The target is 2-hydroxychromene-2-carboxylate isomerase from Gammaproteobacteria: MATPITLYFDLVSPYAWLALHAVDAVAQATGRAVIVTPVAFGAILKRHGQPAPVDIPGKRAQIFDDIRWRAAERGLPFTGPPAHPFNPLHGLRLCLAVTDPAIRAVLARQLADAAWSQGRDLQQPQVVLDVAGHCGLPQAWAEAQLTDPGIKQALIDSTGQAADRGVFGVPTFALDGRLFWGNDRIPHLLAAARGEGPPP

The starting design, our first baseline, is an 80-residue minibinder: MSLRDEQLRQKLKKLLSVMKVYKRVFNVRSKQIGKEALETGSKKKLKELEKQFEQVSDHYQQLRKEGKEDFKQIIKELME

Predicted starting complex, target first:
Amino acid sequence: MATPITLYFDLVSPYAWLALHAVDAVAQATGRAVIVTPVAFGAILKRHGQPAPVDIPGKRAQIFDDIRWRAAERGLPFTGPPAHPFNPLHGLRLCLAVTDPAIRAVLARQLADAAWSQGRDLQQPQVVLDVAGHCGLPQAWAEAQLTDPGIKQALIDSTGQAADRGVFGVPTFALDGRLFWGNDRIPHLLAAARGEGPPP
Amino acid sequence: MSLRDEQLRQKLKKLLSVMKVYKRVFNVRSKQIGKEALETGSKKKLKELEKQFEQVSDHYQQLRKEGKEDFKQIIKELME
């Protein structure tokens, strides 16, 4: 049985939003499960001493224009969130608390849609809980996860482990320890999964 | 294919994947409730677990109903 592909993501990234919509196609094309793994992108940037591209004046406008084009190409409505950057921690923690990979992938995609396609404020715990309910997750259980110190620590650990493996940005796919950063690398990921392309 | 049609087809694709999750969440929660029921000797805990199962079952049935209605609406719009 082939090793799962990992997708490292943060809900604050519009490119991670696009990658979350690619998960099913990647799984189908490779025959491998795709495990979506929440990380706190801000903490990864701090660790590497680098600003996010969207925080650089001028680049922000070009990135959001690029996202509007890429969303249209995919049939995805684009609104953007009410503010960017926004604090994604409620959503990331809830994703991490969902251990079933198929349920987590849908939750992550629905949360990303709420921010990027529906203009909702993921900083509000009630928005995150509403999305979870529409994924079938019990409200009392989901609510408990948002304040659970174990889940908060698990996100810190997930972020640190990703950075230790060389993740410097999101989205990043990992295949057999090899990293493919960004949606533009998906064709390379697919080729590598077939045993094609340059060696690591 | 028009942008409208592309967006409706993406909406349908998302609906189908979410509906699979409704069933999966119900199955996972029901199994956990059953495991706890087998492990406890507390009548109070058993009553609590019965209530939890009714809530999980009712939630699943409502989401299934909503998903069916959403599916019908998307198909109607694609046929227009």

The site on the target includes a helical face bearing I103, V106, R109 and Q110, loop residues G75 to P77 and D100, and the stretch from G133 to P138. The binder meets it mainly through helix 1. All structures and binding outcomes here are computed predictions, not measurements.

## Round 1: R29L

How does the R29L variant bind compared with the baseline?

Prediction: It is expected to bind far more weakly. In the baseline, R29 on helix 1 rests against target P138, whereas the variant has no reliable bound pose. Leucine could in principle pack on proline, so that contact alone does not explain the loss.

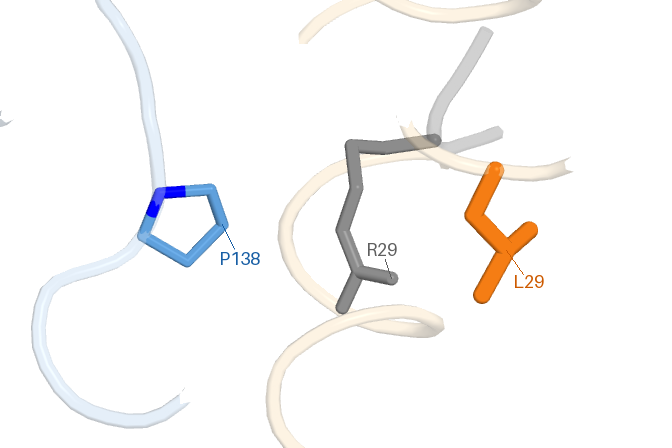
R29L beside target P138, with the old side chain gray, the new one orange and target residues blue. Dashes in these pictures mark polar contacts in a single prediction; only those that persist from model to model count as bonds in the text.

## Round 2: Q7V+V25Q

Is Q7V+V25Q a favourable change?

Prediction: No, it is modelled as highly unfavourable. On helix 1, Q7 lies against target G75, and V25 against target I103 and G136. The variant cannot be placed with confidence. Glutamine may be too long and polar for the spot V25 fills, but either substitution could be responsible.

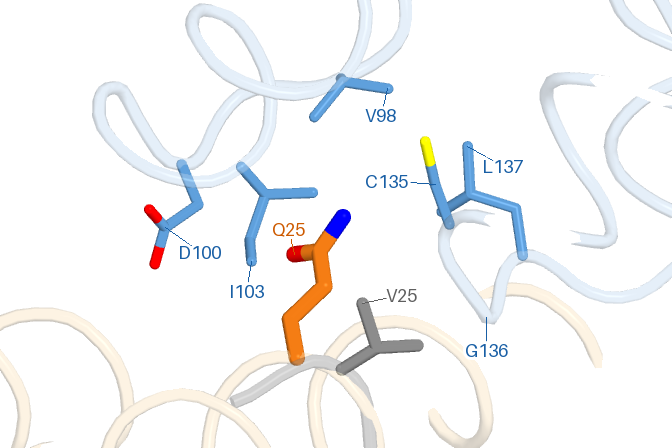
V25Q among target residues including I103, C135 and G136.

## Round 3: Q10K+R24L

Does binding survive Q10K+R24L intact?

Prediction: No, predicted binding weakens sharply, and no dependable pose emerges. In the baseline's helix 1, Q10 meets target G75 and L76, while R24 lies along target A102 and I103 and forms a salt bridge with D100. Leucine cannot make that bridge, though the added lysine may also cost something.

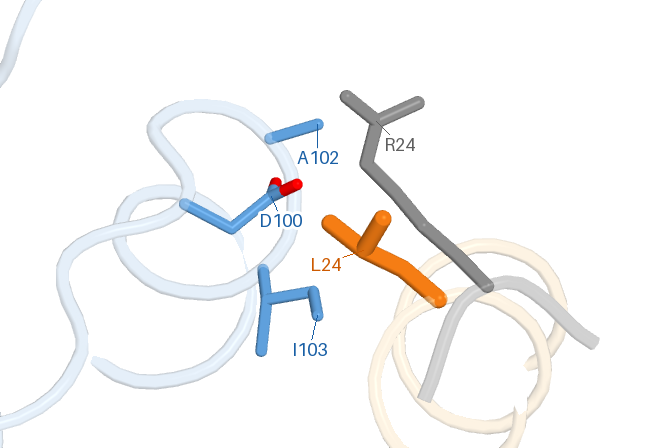
R24L laid onto the earlier design's pose, near target D100, A102 and I103.

## Round 4: V28I

How does V28I compare with the baseline?

Prediction: It is predicted to bind more tightly and becomes the baseline. V28 on helix 1 only grazes target D100, and the larger isoleucine also brushes target I103. Elsewhere, binder L3 gains target A72, and binder K14 trades target H21 for Q110. The benefit may come from how the whole helix settles.

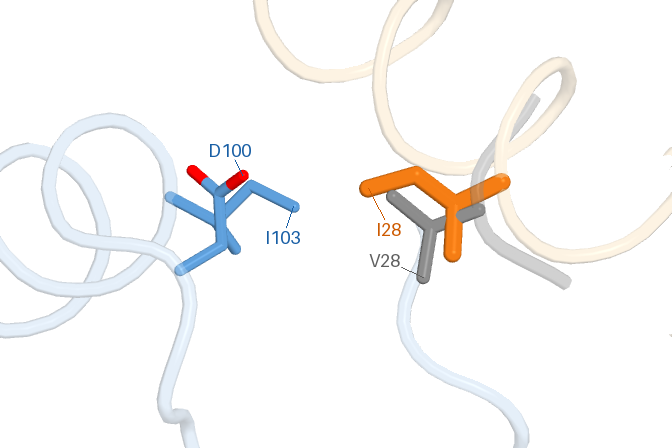
V28I beside target D100 and I103.

## Round 5: K14N

Would you call K14N favourable for binding?

Prediction: Yes, it is computed to be favourable, and it is carried forward. K14 on helix 1 contacts target Q110 and forms a salt bridge with target D113, while asparagine only skims target H21, R109 and D113. These sparser contacts do not explain the gain, but the salt bridge appears dispensable.

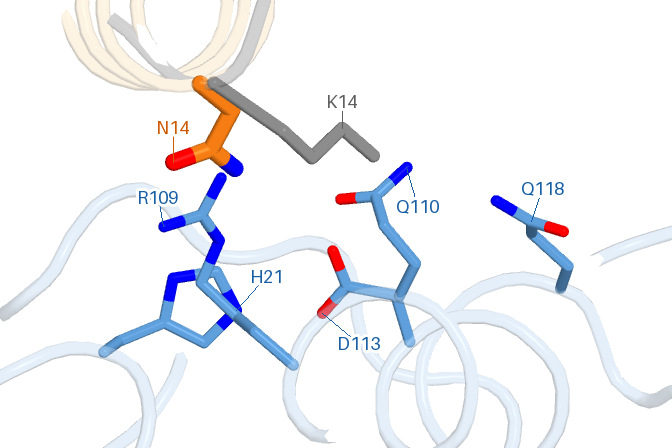
K14N among target residues including H21, R109, Q110 and D113.

## Round 6: V25I

Does binding come through V25I intact?

Prediction: Yes, modelled binding is about the same, and the baseline keeps valine. Isoleucine holds on to target I103 and G136 and adds L137, while binder H59 on helix 2 stops packing against target G133. The gain and loss may cancel.

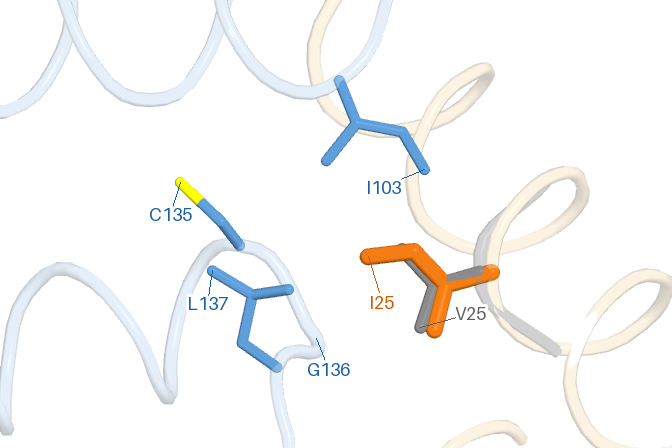
V25I with target I103, C135, G136 and L137.

## Round 7: V25T

How does the V25T variant bind relative to the baseline?

Prediction: Far more weakly, by the computed result. Valine sits against target I103 and G136, but with threonine no trustworthy pose appears. The two side chains are similar in shape, so the likely cost is placing a hydroxyl where a methyl met a nonpolar surface.

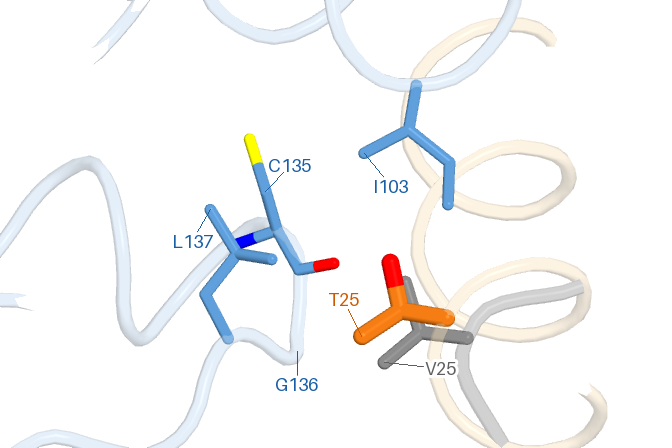
V25T laid onto the earlier design's pose, with target I103, C135, G136 and L137.

## Round 8: V56I

Is V56I a favourable substitution?

Prediction: Yes, predicted binding improves, and I56 joins the baseline. Neither residue at this helix 2 position touches the target steadily. Meanwhile, binder V18 loses target V106, and binder R24 loses target A102. The contacts offer no explanation, although an indirect effect on the binder's own packing is possible.

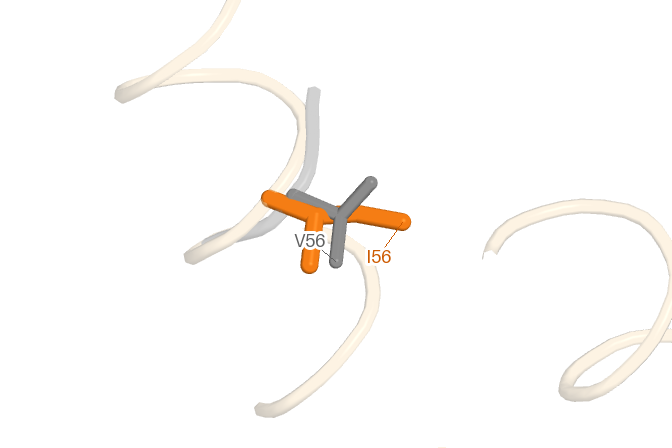
V56I, with no target residue close enough to draw.

## Round 9: E66D

Does binding survive E66D?

Prediction: Yes, it is expected to stay about the same, and E66 remains. This helix 2 glutamate only brushes target H134. The shorter aspartate keeps the charge but has no steady contact, while binder V21 picks up target C135. Position 66 seems peripheral.

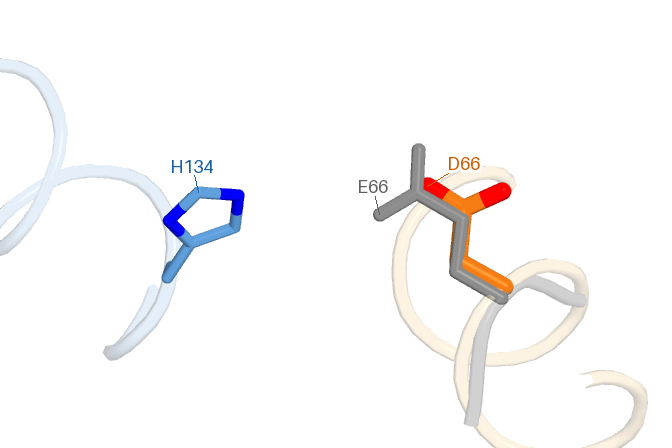
E66D near target H134.

## Round 10: Q10A+N14W

How does Q10A+N14W bind compared with the baseline?

Prediction: It is modelled to bind far more weakly. Alanine gives up Q10's contact with target L76. Tryptophan replaces N14's hydrogen bonds to target R109 and Q110 with packing against those residues and V106.

The pose shifts, breaking the hydrogen bond from binder S17 to target R109 and parting binder L3 and V18 from target A72 and Q110, respectively. The bulky ring may displace the helix, but neither substitution is tested alone.

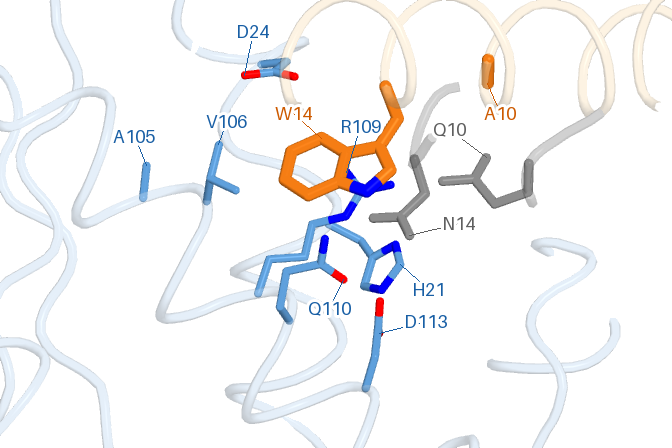
Q10A+N14W with target residues including V106, R109 and Q110.

## Round 11: V25L

Is V25L favourable for binding?

Prediction: No, it is predicted to be strongly unfavourable. V25 now nestles against target I103, G136 and L137, and leucine yields no convincing pose. Since the equally large isoleucine is tolerated in round 6, shape probably matters: valine and isoleucine branch next to the backbone, and leucine one carbon farther out.

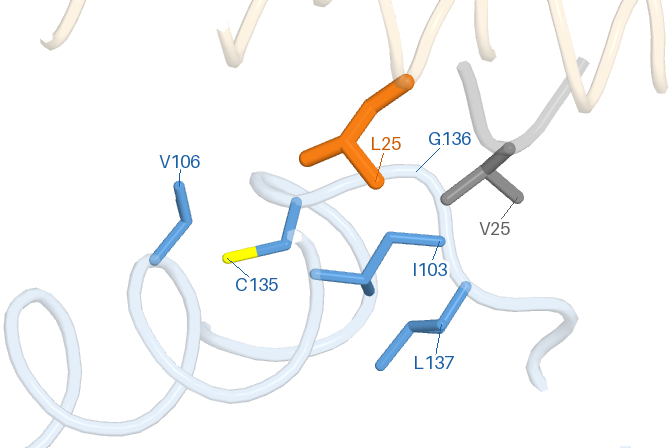
V25L with target I103, V106, C135, G136 and L137.

## Round 12: N14S

Does N14S leave binding intact?

Prediction: Yes, computed binding is essentially unchanged, and N14 stays. Serine keeps the hydrogen bond to target Q110 but drops the one to R109. In possible compensation, binder Q10 hydrogen-bonds to the backbone of target R74, and binder V21 meets target C135.

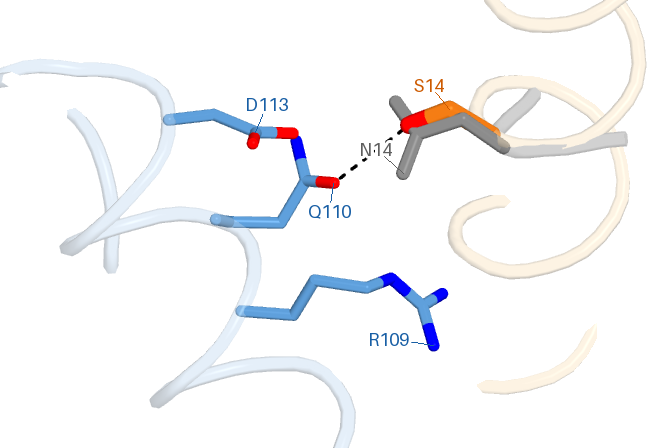
N14S beside target R109, Q110 and D113.

## Round 13: R24L

How does R24L alone compare with the baseline?

Prediction: It is expected to bind more weakly, so R24 stays. Leucine still touches target I103 but loses both the packing and the salt bridge with target D100. This suggests that arginine earns its place by reaching the aspartate with an opposite charge.

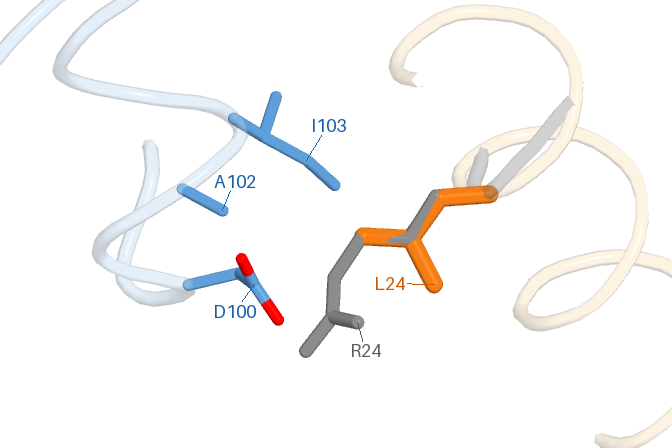
R24L beside target D100, A102 and I103.

## Round 14: Y22Q+R29F

Would you judge Y22Q+R29F favourable?

Prediction: Yes, modelled binding improves, and both helix 1 substitutions enter the baseline. Glutamine retains Y22's contact with target C135 and adds a hydrogen bond to the backbone of target H134. Phenylalanine retains R29's contact with target P138 and reaches W141, two rings well suited to an aromatic partner.

Binder V18, I28 and I56 also gain packing against target H134, D100 and P138, respectively. This round cannot divide the credit between the substitutions.

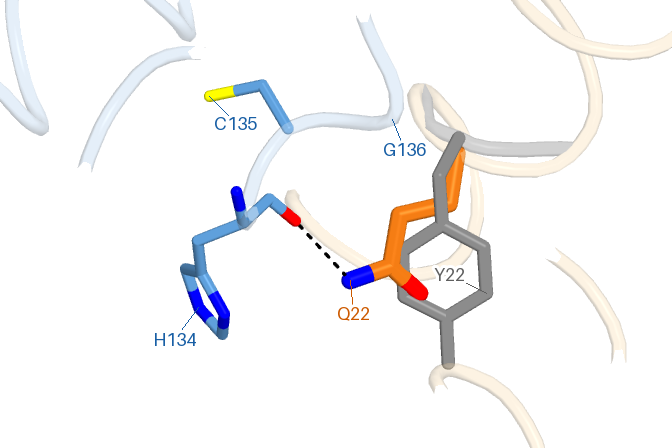
Y22Q beside target H134, C135 and G136.

## Round 15: Q7E

Does binding survive Q7E intact?

Prediction: Yes, predicted binding holds about level, and Q7 is kept. Glutamine lies against target G75 and P77, while glutamate touches only G75. Neither the new charge nor the lost proline contact seems to matter much.

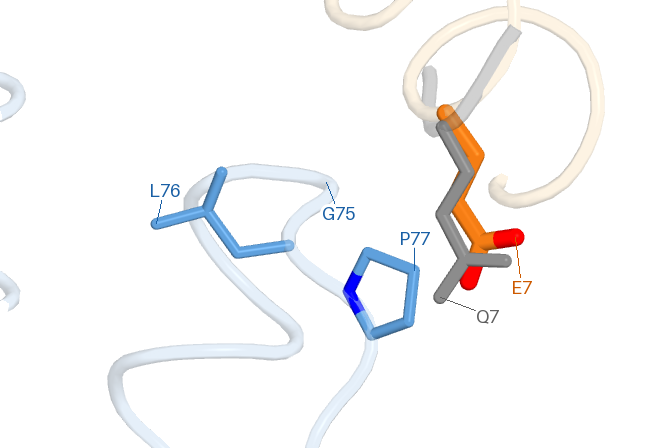
Q7E beside target G75, L76 and P77.

## Round 16: F29V

How does the F29V variant bind compared with the baseline?

Prediction: It is computed to bind much as the baseline does, so F29 stays. Valine keeps target P138 but loses W141, and binder I28 and I56 stop packing against target D100 and P138, respectively. The aromatic ring thus looks dispensable, hinting that Q22 matters more in round 14.

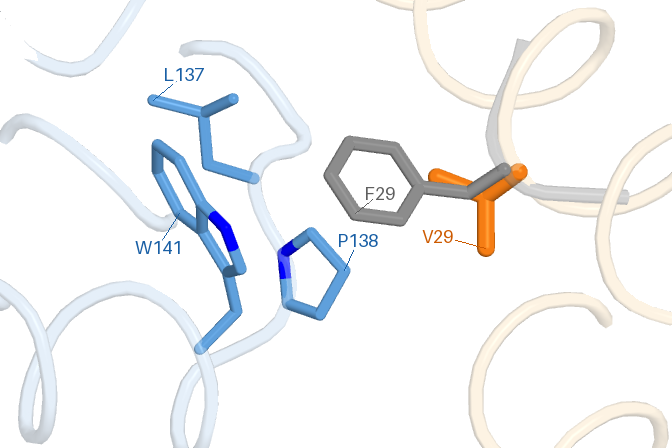
F29V beside target L137, P138 and W141.

## Round 17: V25T

Is V25T favourable on the present baseline?

Prediction: It is predicted to be neutral, and V25 remains. Threonine loses target I103, keeps G136 and L137, and hydrogen-bonds to the backbone of target C135. Compare the large loss in round 7: the substitutions adopted since may position the helix so that the hydroxyl finds a partner.

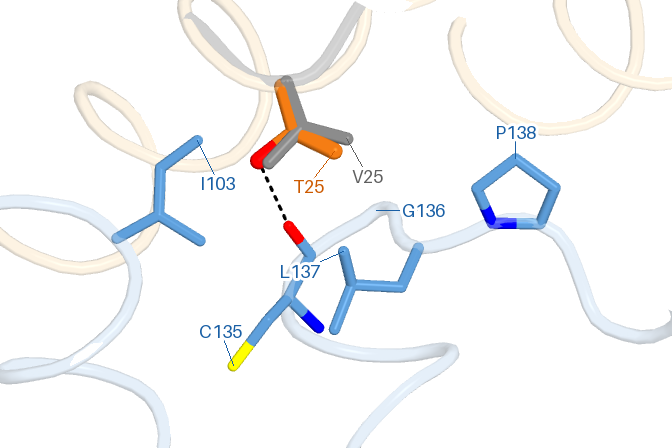
V25T with target I103, C135, G136, L137 and P138.

## The best design

The best design carries K14N+Y22Q+V28I+R29F+V56I: MSLRDEQLRQKLKNLLSVMKVQKRVFNIFSKQIGKEALETGSKKKLKELEKQFEQISDHYQQLRKEGKEDFKQIIKELME

It is predicted to bind far better than the start, with a confidently modelled interface.

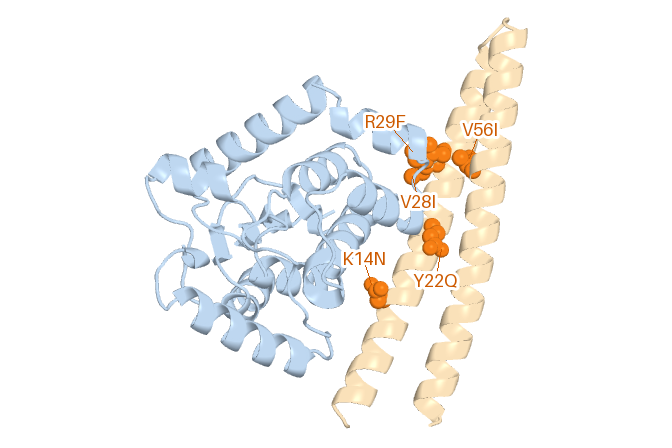
The final complex, with the target pale blue, the binder pale orange and side chains that differ from the start as orange spheres.

## What does this target want from a binder?

The predictions favour a helix with a compact nonpolar centre: binder V21 against target I103 and V106, and valine or isoleucine at binder position 25 against target I103, G136 and L137. Around it, they favour polar partners: binder R24 for target D100, asparagine or serine at binder position 14 for target Q110, binder S17 for target R109, and probably binder Q22 for the backbone of target H134.

With Q22 present, phenylalanine or valine at binder position 29 covers target P138. Isoleucine is preferred to valine at binder positions 28 and 56, while positions 7 and 66 tolerate the substitutions tried.

The predictions argue against leucine at binder positions 24 and 25, and at 29 in the starting design. They also disfavour Q7V+V25Q, Q10K+R24L and Q10A+N14W as pairs. Threonine at position 25 appears acceptable only where its hydroxyl can make a hydrogen bond.